# Mutating a minibinder against a Lin0512 family protein

The binder covers a patch of β-sheet on a Lin0512 family protein from Bacillota. It pairs with the target's N-terminal strand, backbone to backbone, and reaches across neighboring strands bearing both hydrophobic and charged side chains.

Target: MEAVLIKRFIVEFGYGVDLHGQDVNKAAQKAVKDAISHSCLCGLTEILGVDLNEIVVEATVAVSRPEEIEEEGIKAVLPIGEKYVKAIKGGMRVAGIKEPEFGDKDDTIEVAVACITVNIK

Starting binder: SNTDIVRVTFSDGTVDEFKVKKGEWDIYDQIDAKTRSGHVLLRHLDTDEAVRYEKPLKPGVKILSVEILPN

The two are predicted to dock like this:
């Protein structure tokens, strides 16, 4: 077994909106995409020479119903690295526009927040 | 003591322990399906230090728990 210190390189934050609020996974995945869009992760390998197996990514998503998060779906949004996911209670649910003609009873909006931490071994 | 003990318990009854800085840690664990290695990631909530643990596992072995104990 091996336990070693690793170094934080980048922290990015993002938010994602799902207008129907039924699927926290859509909102969370958008939040993760938003967060990673703020940095060029390919630059770690191509410019800085960091090997892909040296990259460790922590993804924390905050949603109204964290127990419904599918961690593999979040990992699939992350382009590179050894990936860890945690879902916590957070974000926002807000009232949207109710459209009775489409059968809507309650048109809520899910707002997810993501924090992506990129570490180098 | 300036340290706490991380205890990783496996489904085959084995236990690994190692020392970390005293304090509160955020804990993640996973098993890499390709290499069949157990991974634990610890993030210290005050200092932001991160510790990565890795151990190759026999087929079918799971991580049962990761605990932080006083030293």
């Amino acid at each position: 077994m091996e336990a070693v210190l690793i170094k934080r390189f980048i922290v990015e934050f993002g938010y994602g909106v799902d207008l129907h609020g039924q699927d926290v996974n859509k909102a969370a995945q958008k939040a993760v995409k938003d967060a990673i869009s703020h940095s060029c992760l390919c630059g770690l390998t191509e410019i800085l020479g960091v090997d892909l197996n040296e990259i460790v990514v922590e993804a924390t998503v905050a949603v109204s119903r964290p127990e419904e998060i599918e961690e593999e779906g979040i990992k699939a949004v992350l382009p590179i690295g050894e990936k860890y996911v945690k879902a916590i209670k957070g974000g926002m649910r807000v009232a949207g526009i109710k459209e009775p003609e489409f059968g809507d009873k309650d048109d809520t909006i899910e707002v997810a927040v993501a924090c992506i931490t990129v570490n180098i071994k | 003591s300036n340290t706490d003990i991380v205890r990783v318990t496996f489904s085959d009854g084995t236990v690994d322990e190692f020392k970390v800085k005293k304090g509160e840690w955020d804990i993640y664990d996973q098993i890499d399906a390709k290499t069949r290695s157990g991974h634990v990631l610890l993030r210290h909530l005050d200092t932001d230090e991160a510790v990565r643990y890795e151990k190759p596992l026999k087929p079918g072995v799971k991580i049962l728990s990761v605990e932080i104990l006083p030293n």

Nothing here is measured: every structure and outcome is a computer prediction. Each design is made from, and compared with, the template, the best design so far. Mutated residues are the binder's, and the partners they touch are the target's.

## Design 1: asparagine in place of Asp26, phenylalanine in place of Tyr28 and Ala50, aspartate in place of Glu54

Problem. Asp26 forms a salt bridge with Lys86, and Tyr28 lies against Tyr84, Val85 and Lys86. Ala50 and Glu54 make backbone hydrogen bonds with Ile6 and Glu2, respectively. Which way does affinity shift?

Solution. Downward; predicted affinity drops, and no reliable pose emerges. Losing the salt bridge or crowding the paired strands could be responsible.

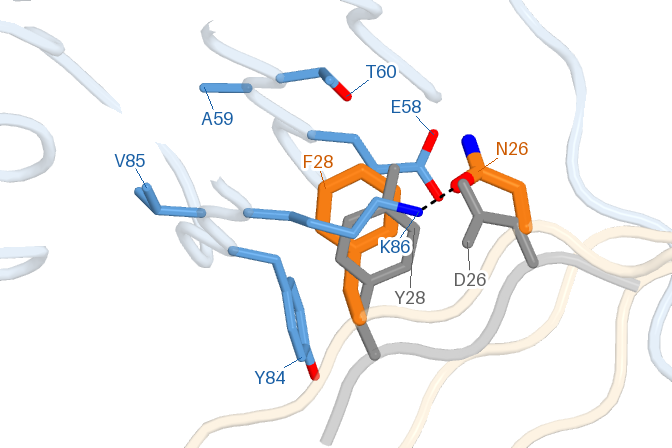
Binder positions 26 and 28 near target Tyr84 and Lys86, with old side chains gray, new ones orange and target residues blue. Throughout, dashed lines are the polar contacts of just the one model drawn; the description keeps to bonds found in a majority of the models.

## Design 2: glutamine in place of Asp26, tryptophan in place of Ile27, glutamate in place of Asp48, phenylalanine in place of Glu54

Problem. Asp26 and Asp48 form salt bridges with Lys86 and Arg8, respectively. Ile27 grazes Lys86, and Glu54's backbone pairs with Glu2. Any binding benefit?

Solution. None; a large liability is predicted, with placement uncertain. Neutralizing position 26 and lengthening 48 may disturb both bridges.

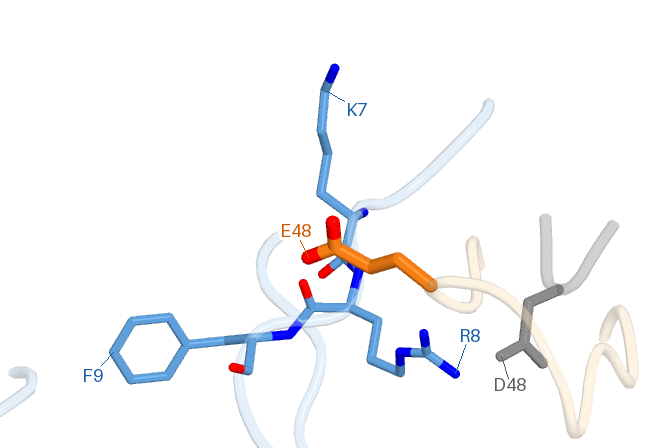
Glutamate in place of Asp48, overlaid on the template's pose near target Arg8.

## Design 3: glutamate in place of Asp26, leucine in place of Ile27, lysine in place of Arg43, phenylalanine in place of Glu54

Problem. Arg43 forms a salt bridge with Glu58 and a hydrogen bond with Asn119. Asp26 and Ile27 meet Lys86, and Glu54 meets Glu2. How do these mutations rate for binding?

Solution. Very harmful, by prediction, leaving no dependable pose. Lysine keeps the charge but lacks arginine's forked tip, so it may not serve both partners.

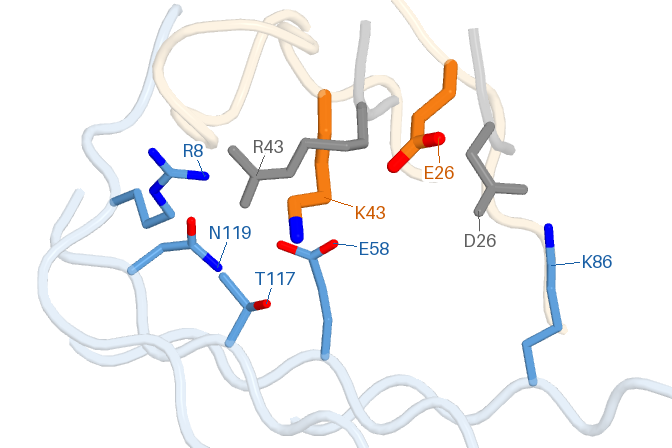
Binder Lys43 and Glu26, overlaid on the template's pose near target Glu58, Lys86 and Asn119.

## Design 4: leucine in place of Glu49, glutamine in place of Ala50

Problem. Glu49 brushes Leu5, while Ala50 both packs and pairs with Ile6. In which direction does affinity move?

Solution. Steeply downward, the model predicts, with no convincing complex. Glutamine may be too long for alanine's space.

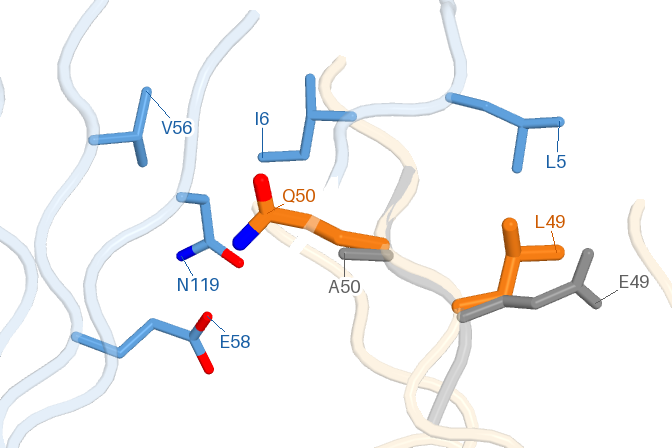
Binder Leu49 and Gln50, overlaid on the template's pose beside target Leu5 and Ile6.

## Design 5: tryptophan in place of Ile27, alanine in place of Glu49

Problem. Ile27 and Glu49 only skim Lys86 and Leu5, respectively. Does binding gain anything?

Solution. No; predicted binding suffers badly and the pose is unresolved. Such faint contacts do not explain the loss.

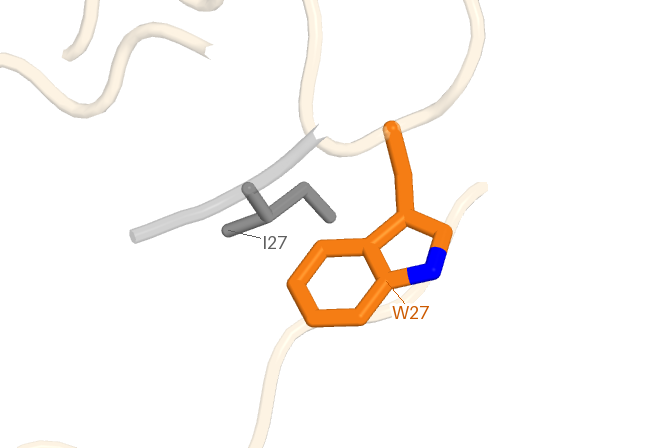
Tryptophan in place of Ile27, overlaid on the template's pose, with no target residue close enough to draw.

## Design 6: valine in place of Phe18, tyrosine in place of Val51

Problem. Both original residues rest on Ala3. How does this pair rate?

Solution. Neutral, most likely, so the template stays. Tyr51 spreads over Ala3, Val4 and Leu5, but Val18 only grazes Met1 and Ala3, and binder Glu54 loses its backbone bond to Glu2. Gains and losses may cancel.

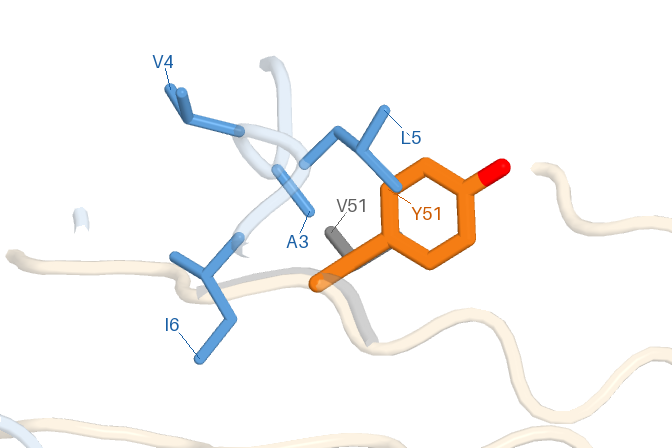
Tyrosine in place of Val51, beside target Ala3, Val4 and Leu5.

## Design 7: phenylalanine in place of Arg43, valine in place of Ala50

Problem. Arg43 holds Glu58 and Asn119, and Ala50 sits against Ile6. Which way does affinity go?

Solution. Downward; predicted affinity plunges, with no trustworthy pose. Phenylalanine cannot replace arginine's polar bonds, and branched valine may crowd Ile6.

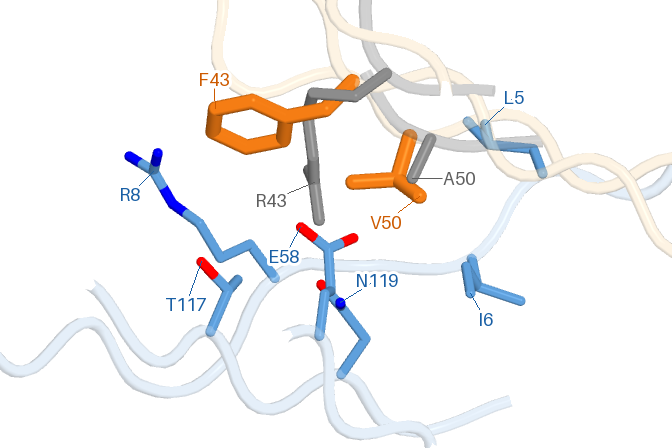
Binder Phe43 and Val50 near target Ile6, Glu58 and Asn119.

## Design 8: arginine in place of His39, isoleucine in place of Arg43

Problem. His39 leans on Glu82 and Tyr84, while Arg43 links Glu58 and Asn119. Is there a binding benefit?

Solution. None; the predicted penalty is heavy and the docking unsettled. Isoleucine may leave Glu58 covered without a countercharge, though neither mutation is tested alone.

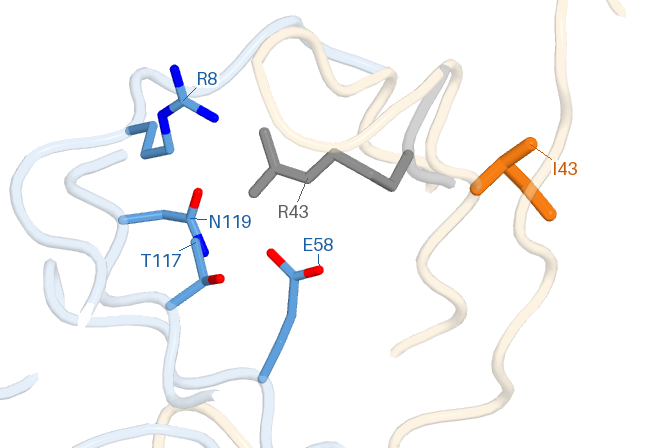
Isoleucine in place of Arg43, overlaid on the template's pose near target Glu58 and Asn119.

## Design 9: glutamate in place of Asp48, tyrosine in place of Ala50

Problem. Asp48, in a loop, forms a salt bridge with Arg8, and Ala50 adjoins Ile6. How do these mutations rate?

Solution. Very harmful, most likely, with no credible pose. Every larger residue at 50 has accompanied a predicted loss, suggesting a tight space.

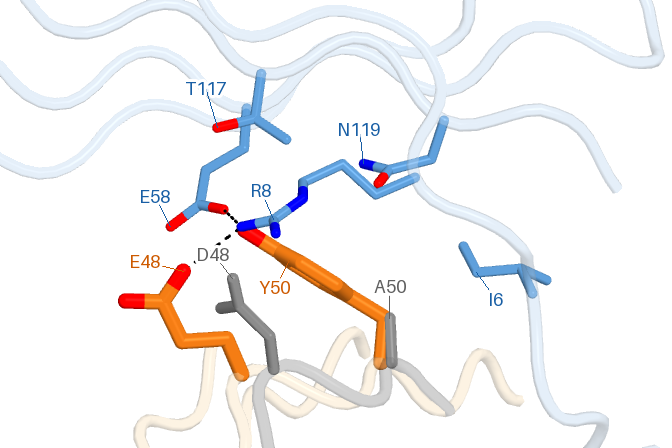
Binder Glu48 and Tyr50 near target Ile6 and Arg8.

## Design 10: phenylalanine in place of Leu41, glutamine in place of Arg43

Problem. Leu41 nestles against Glu58 and Tyr84, beside Arg43's bridge to Glu58. Where does affinity head?

Solution. Downward; affinity likely drops, and placement is doubtful. Glutamine can hydrogen-bond but carries no charge, and phenylalanine may not fit leucine's niche.

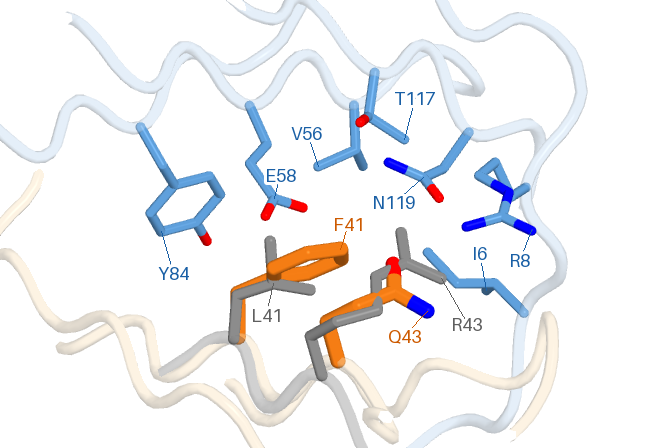
Binder Phe41 and Gln43 near target Glu58, Tyr84 and Asn119.

## Design 11: phenylalanine in place of Glu17, asparagine in place of Leu41

Problem. Glu17 hardly reaches Met1, whereas Leu41 presses on Glu58 and Tyr84. Any benefit to binding?

Solution. None; a major liability is expected, and no firm pose appears. Small, polar asparagine probably packs poorly against the tyrosine ring.

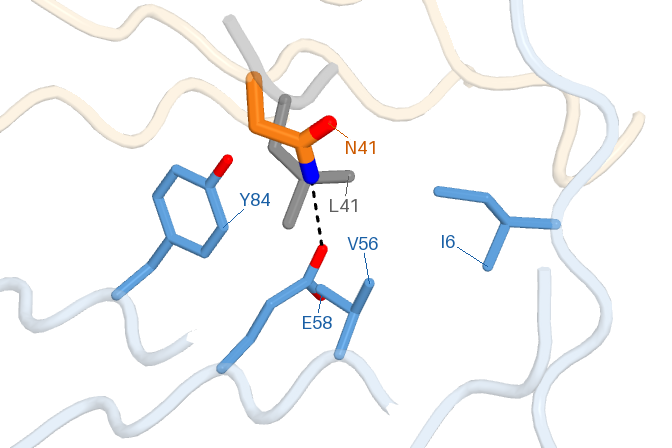
Asparagine in place of Leu41, near target Val56, Glu58 and Tyr84.

## Design 12: alanine in place of Val6, arginine in place of His39

Problem. Val6 makes no lasting target contact, and His39 touches Glu82 and Tyr84. How does this pair rate?

Solution. Beneficial, most likely, and this becomes the template. Arg39 keeps both contacts and adds a salt bridge to Glu82, a plausible source of the gain, although Ala6 may help indirectly. Binder Gln30 gains a hydrogen bond to Lys83's backbone, while Asp48 loses its bridge to Arg8. Design 8 also carries Arg39, which casts suspicion on its Ile43.

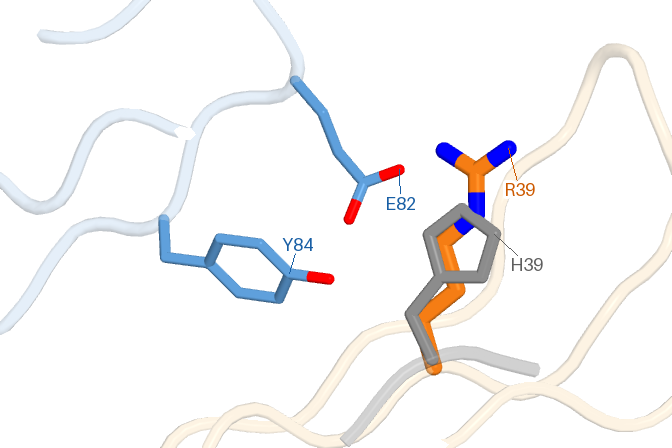
Arginine in place of His39, beside target Glu82 and Tyr84.

## Design 13: phenylalanine in place of Tyr28, arginine in place of Glu54

Problem. In this template, Tyr28 contacts Glu58, Tyr84, Val85 and Lys86 and hydrogen-bonds to Thr60. Glu54's backbone pairs with Glu2. Which way does affinity shift?

Solution. Upward; affinity likely rises, and both mutations carry forward. Phe28 keeps the packing without the hydrogen bond. Arg54 keeps the backbone pairing and adds a salt bridge to Glu82, so reversing the charge probably suits this acidic spot. Binder Asp48 also gains a bridge to Lys7 and a backbone bond to Arg8.

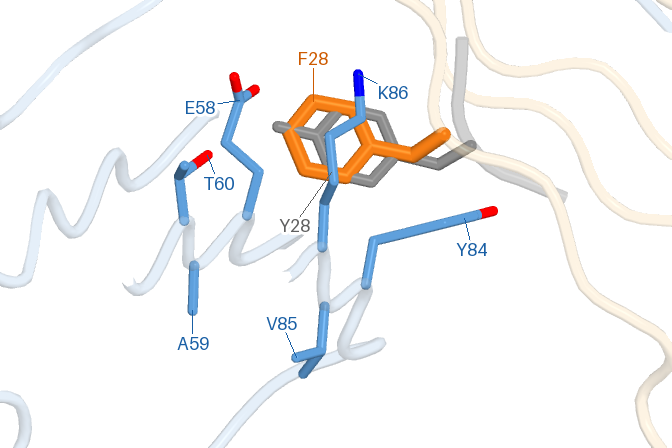
Phenylalanine in place of Tyr28, near target Thr60, Tyr84 and Lys86.

## Design 14: tyrosine in place of Phe28, glutamine in place of Arg52, lysine in place of Tyr53, phenylalanine in place of Arg54

Problem. Phe28 covers Tyr84 and its neighbors, Arg52's backbone pairs with Val4, Tyr53 rests on Met1, and Arg54 engages Glu2 and Glu82. Does binding benefit?

Solution. No; the predicted loss is large and the pose indeterminate. Tyr28 is compatible with earlier templates, so removing two arginines and an aromatic ring from the pairing strand seems the likelier cause.

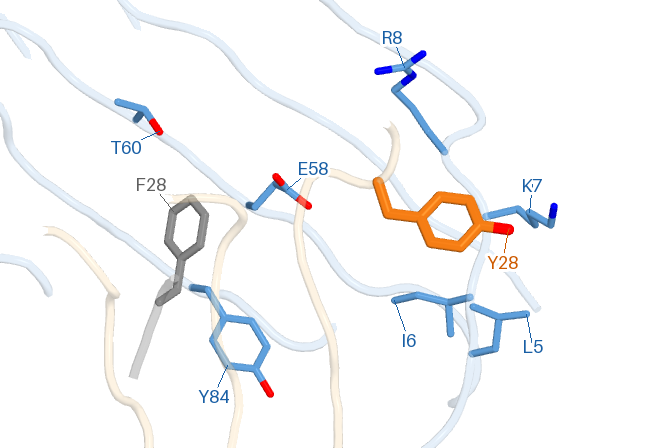
Tyrosine in place of Phe28, overlaid on the template's pose near target Glu58, Thr60 and Tyr84.

## Design 15: proline in place of Ala33, threonine in place of Ser37

Problem. Neither Ala33, in a loop, nor Ser37, in a strand, steadily touches the target. How do these mutations rate?

Solution. Very harmful, the model suggests. The new residues make no steady contact either, but binder Asp48 trades its Lys7 bridge and Arg8 backbone bond for an Arg8 bridge. That hardly explains so large a loss; proline may strain the loop.

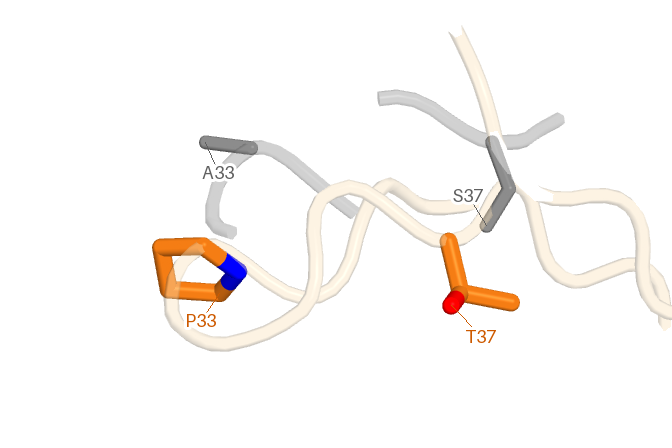
Binder Pro33 and Thr37, with no target residue close enough to draw.

## Design 16: tryptophan in place of Asp16, glutamate in place of Ile27, tyrosine in place of Glu49, valine in place of Arg52

Problem. Asp16 touches Met1, and the backbones of Ile27 and Arg52 bond to Lys86 and Val4, respectively. Glu49 now contacts Leu5 and forms a salt bridge with Lys7. In which direction does affinity move?

Solution. Sharply downward in the prediction, with no secure pose. Removing two charges from the pairing strand may contribute.

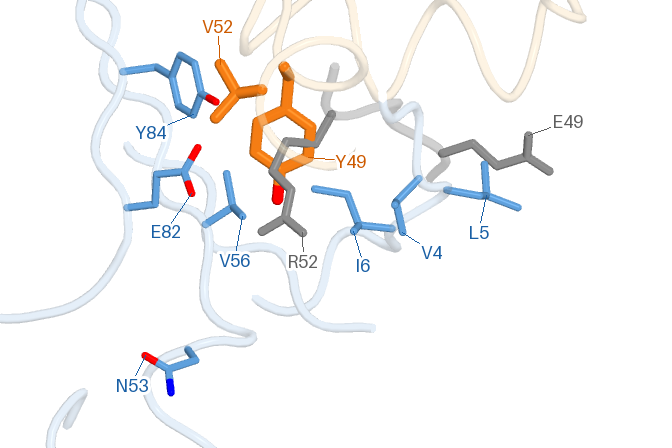
Binder Tyr49 and Val52, overlaid on the template's pose near target Val4, Leu5 and Ile6.

## Design 17: alanine in place of Glu49, isoleucine in place of Arg54

Problem. Glu49 and Arg54 form salt bridges with Lys7 and Glu82, respectively, and Arg54's backbone pairs with Glu2. Any binding benefit?

Solution. None; it is a severe predicted liability. Ala49 loses steady contact and Ile54 merely brushes Glu2, so both ends of the pairing strand probably loosen.

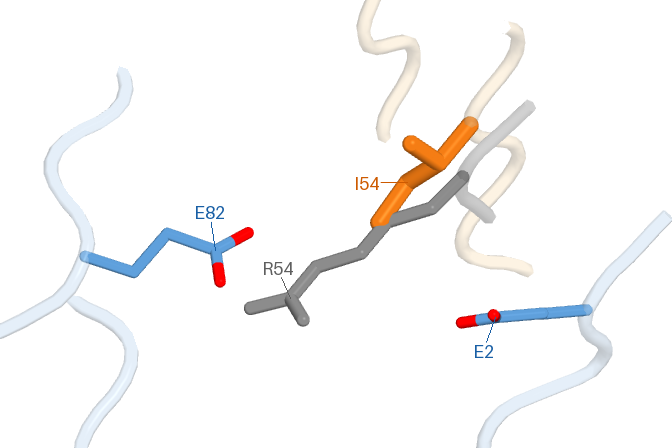
Isoleucine in place of Arg54, near target Glu2 and Glu82.

## Design 18: isoleucine in place of Val8, asparagine in place of Arg36, lysine in place of Leu45 and Leu64

Problem. None of these residues keeps steady contact with the target. How does the set rate?

Solution. Beneficial, most likely, and all four are kept. Their replacements also stay off the interface, so any effect is presumably indirect. Binder Arg52 gains packing on Val4 and Ile6 and a salt bridge to target Glu54, while Phe28 loses contact with Glu58 and Val85.

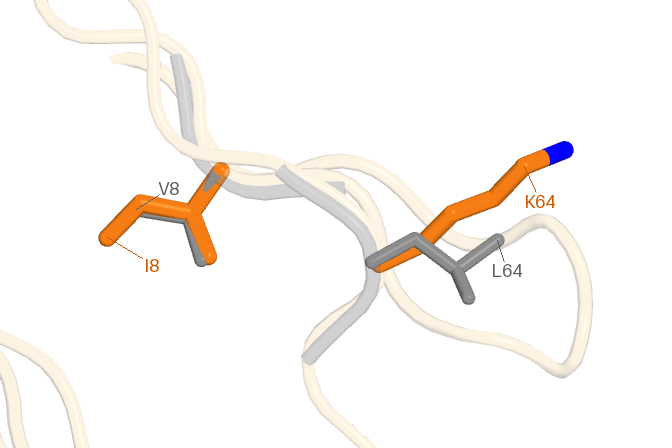
Binder Ile8 and Lys64, with the old binder overlaid on the new pose and no target residue close enough to draw.

## The resulting binder

Design 18, which inherits the mutations of designs 12 and 13, is the best overall. It is predicted to bind far better than the starting binder, with a confidently modelled interface.

Final binder: SNTDIARITFSDGTVDEFKVKKGEWDIFDQIDAKTNSGRVLLRHKDTDEAVRYRKPLKPGVKIKSVEILPN

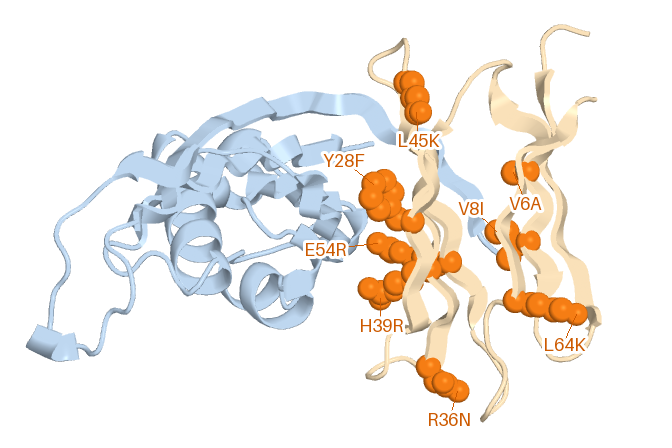
The final complex, with the target pale blue, the binder pale orange and side chains that differ from the start as orange spheres.

## What this target wants

The predictions favor a binder strand whose backbone, at positions 54, 52, 50 and 48, pairs with target Glu2, Val4, Ile6 and Arg8, with small alanine at 50. They favor arginines facing the target's glutamates: 39 and 54 toward Glu82, 43 toward Glu58, and 52 toward Glu2 and Glu54. Aspartate at 26 complements target Lys86, and the best designs keep acidic residues at 48 and 49.

For packing, they favor leucine at 41 and an aromatic ring at 28 against target Tyr84, with binder Phe18, Val51 and Tyr53 covering target Met1 and Ala3.

They argue against enlarging binder Ala50, replacing Arg43 or Leu41, and putting hydrophobic residues at 54. Because the mutations always come in groups, each preference remains an inference.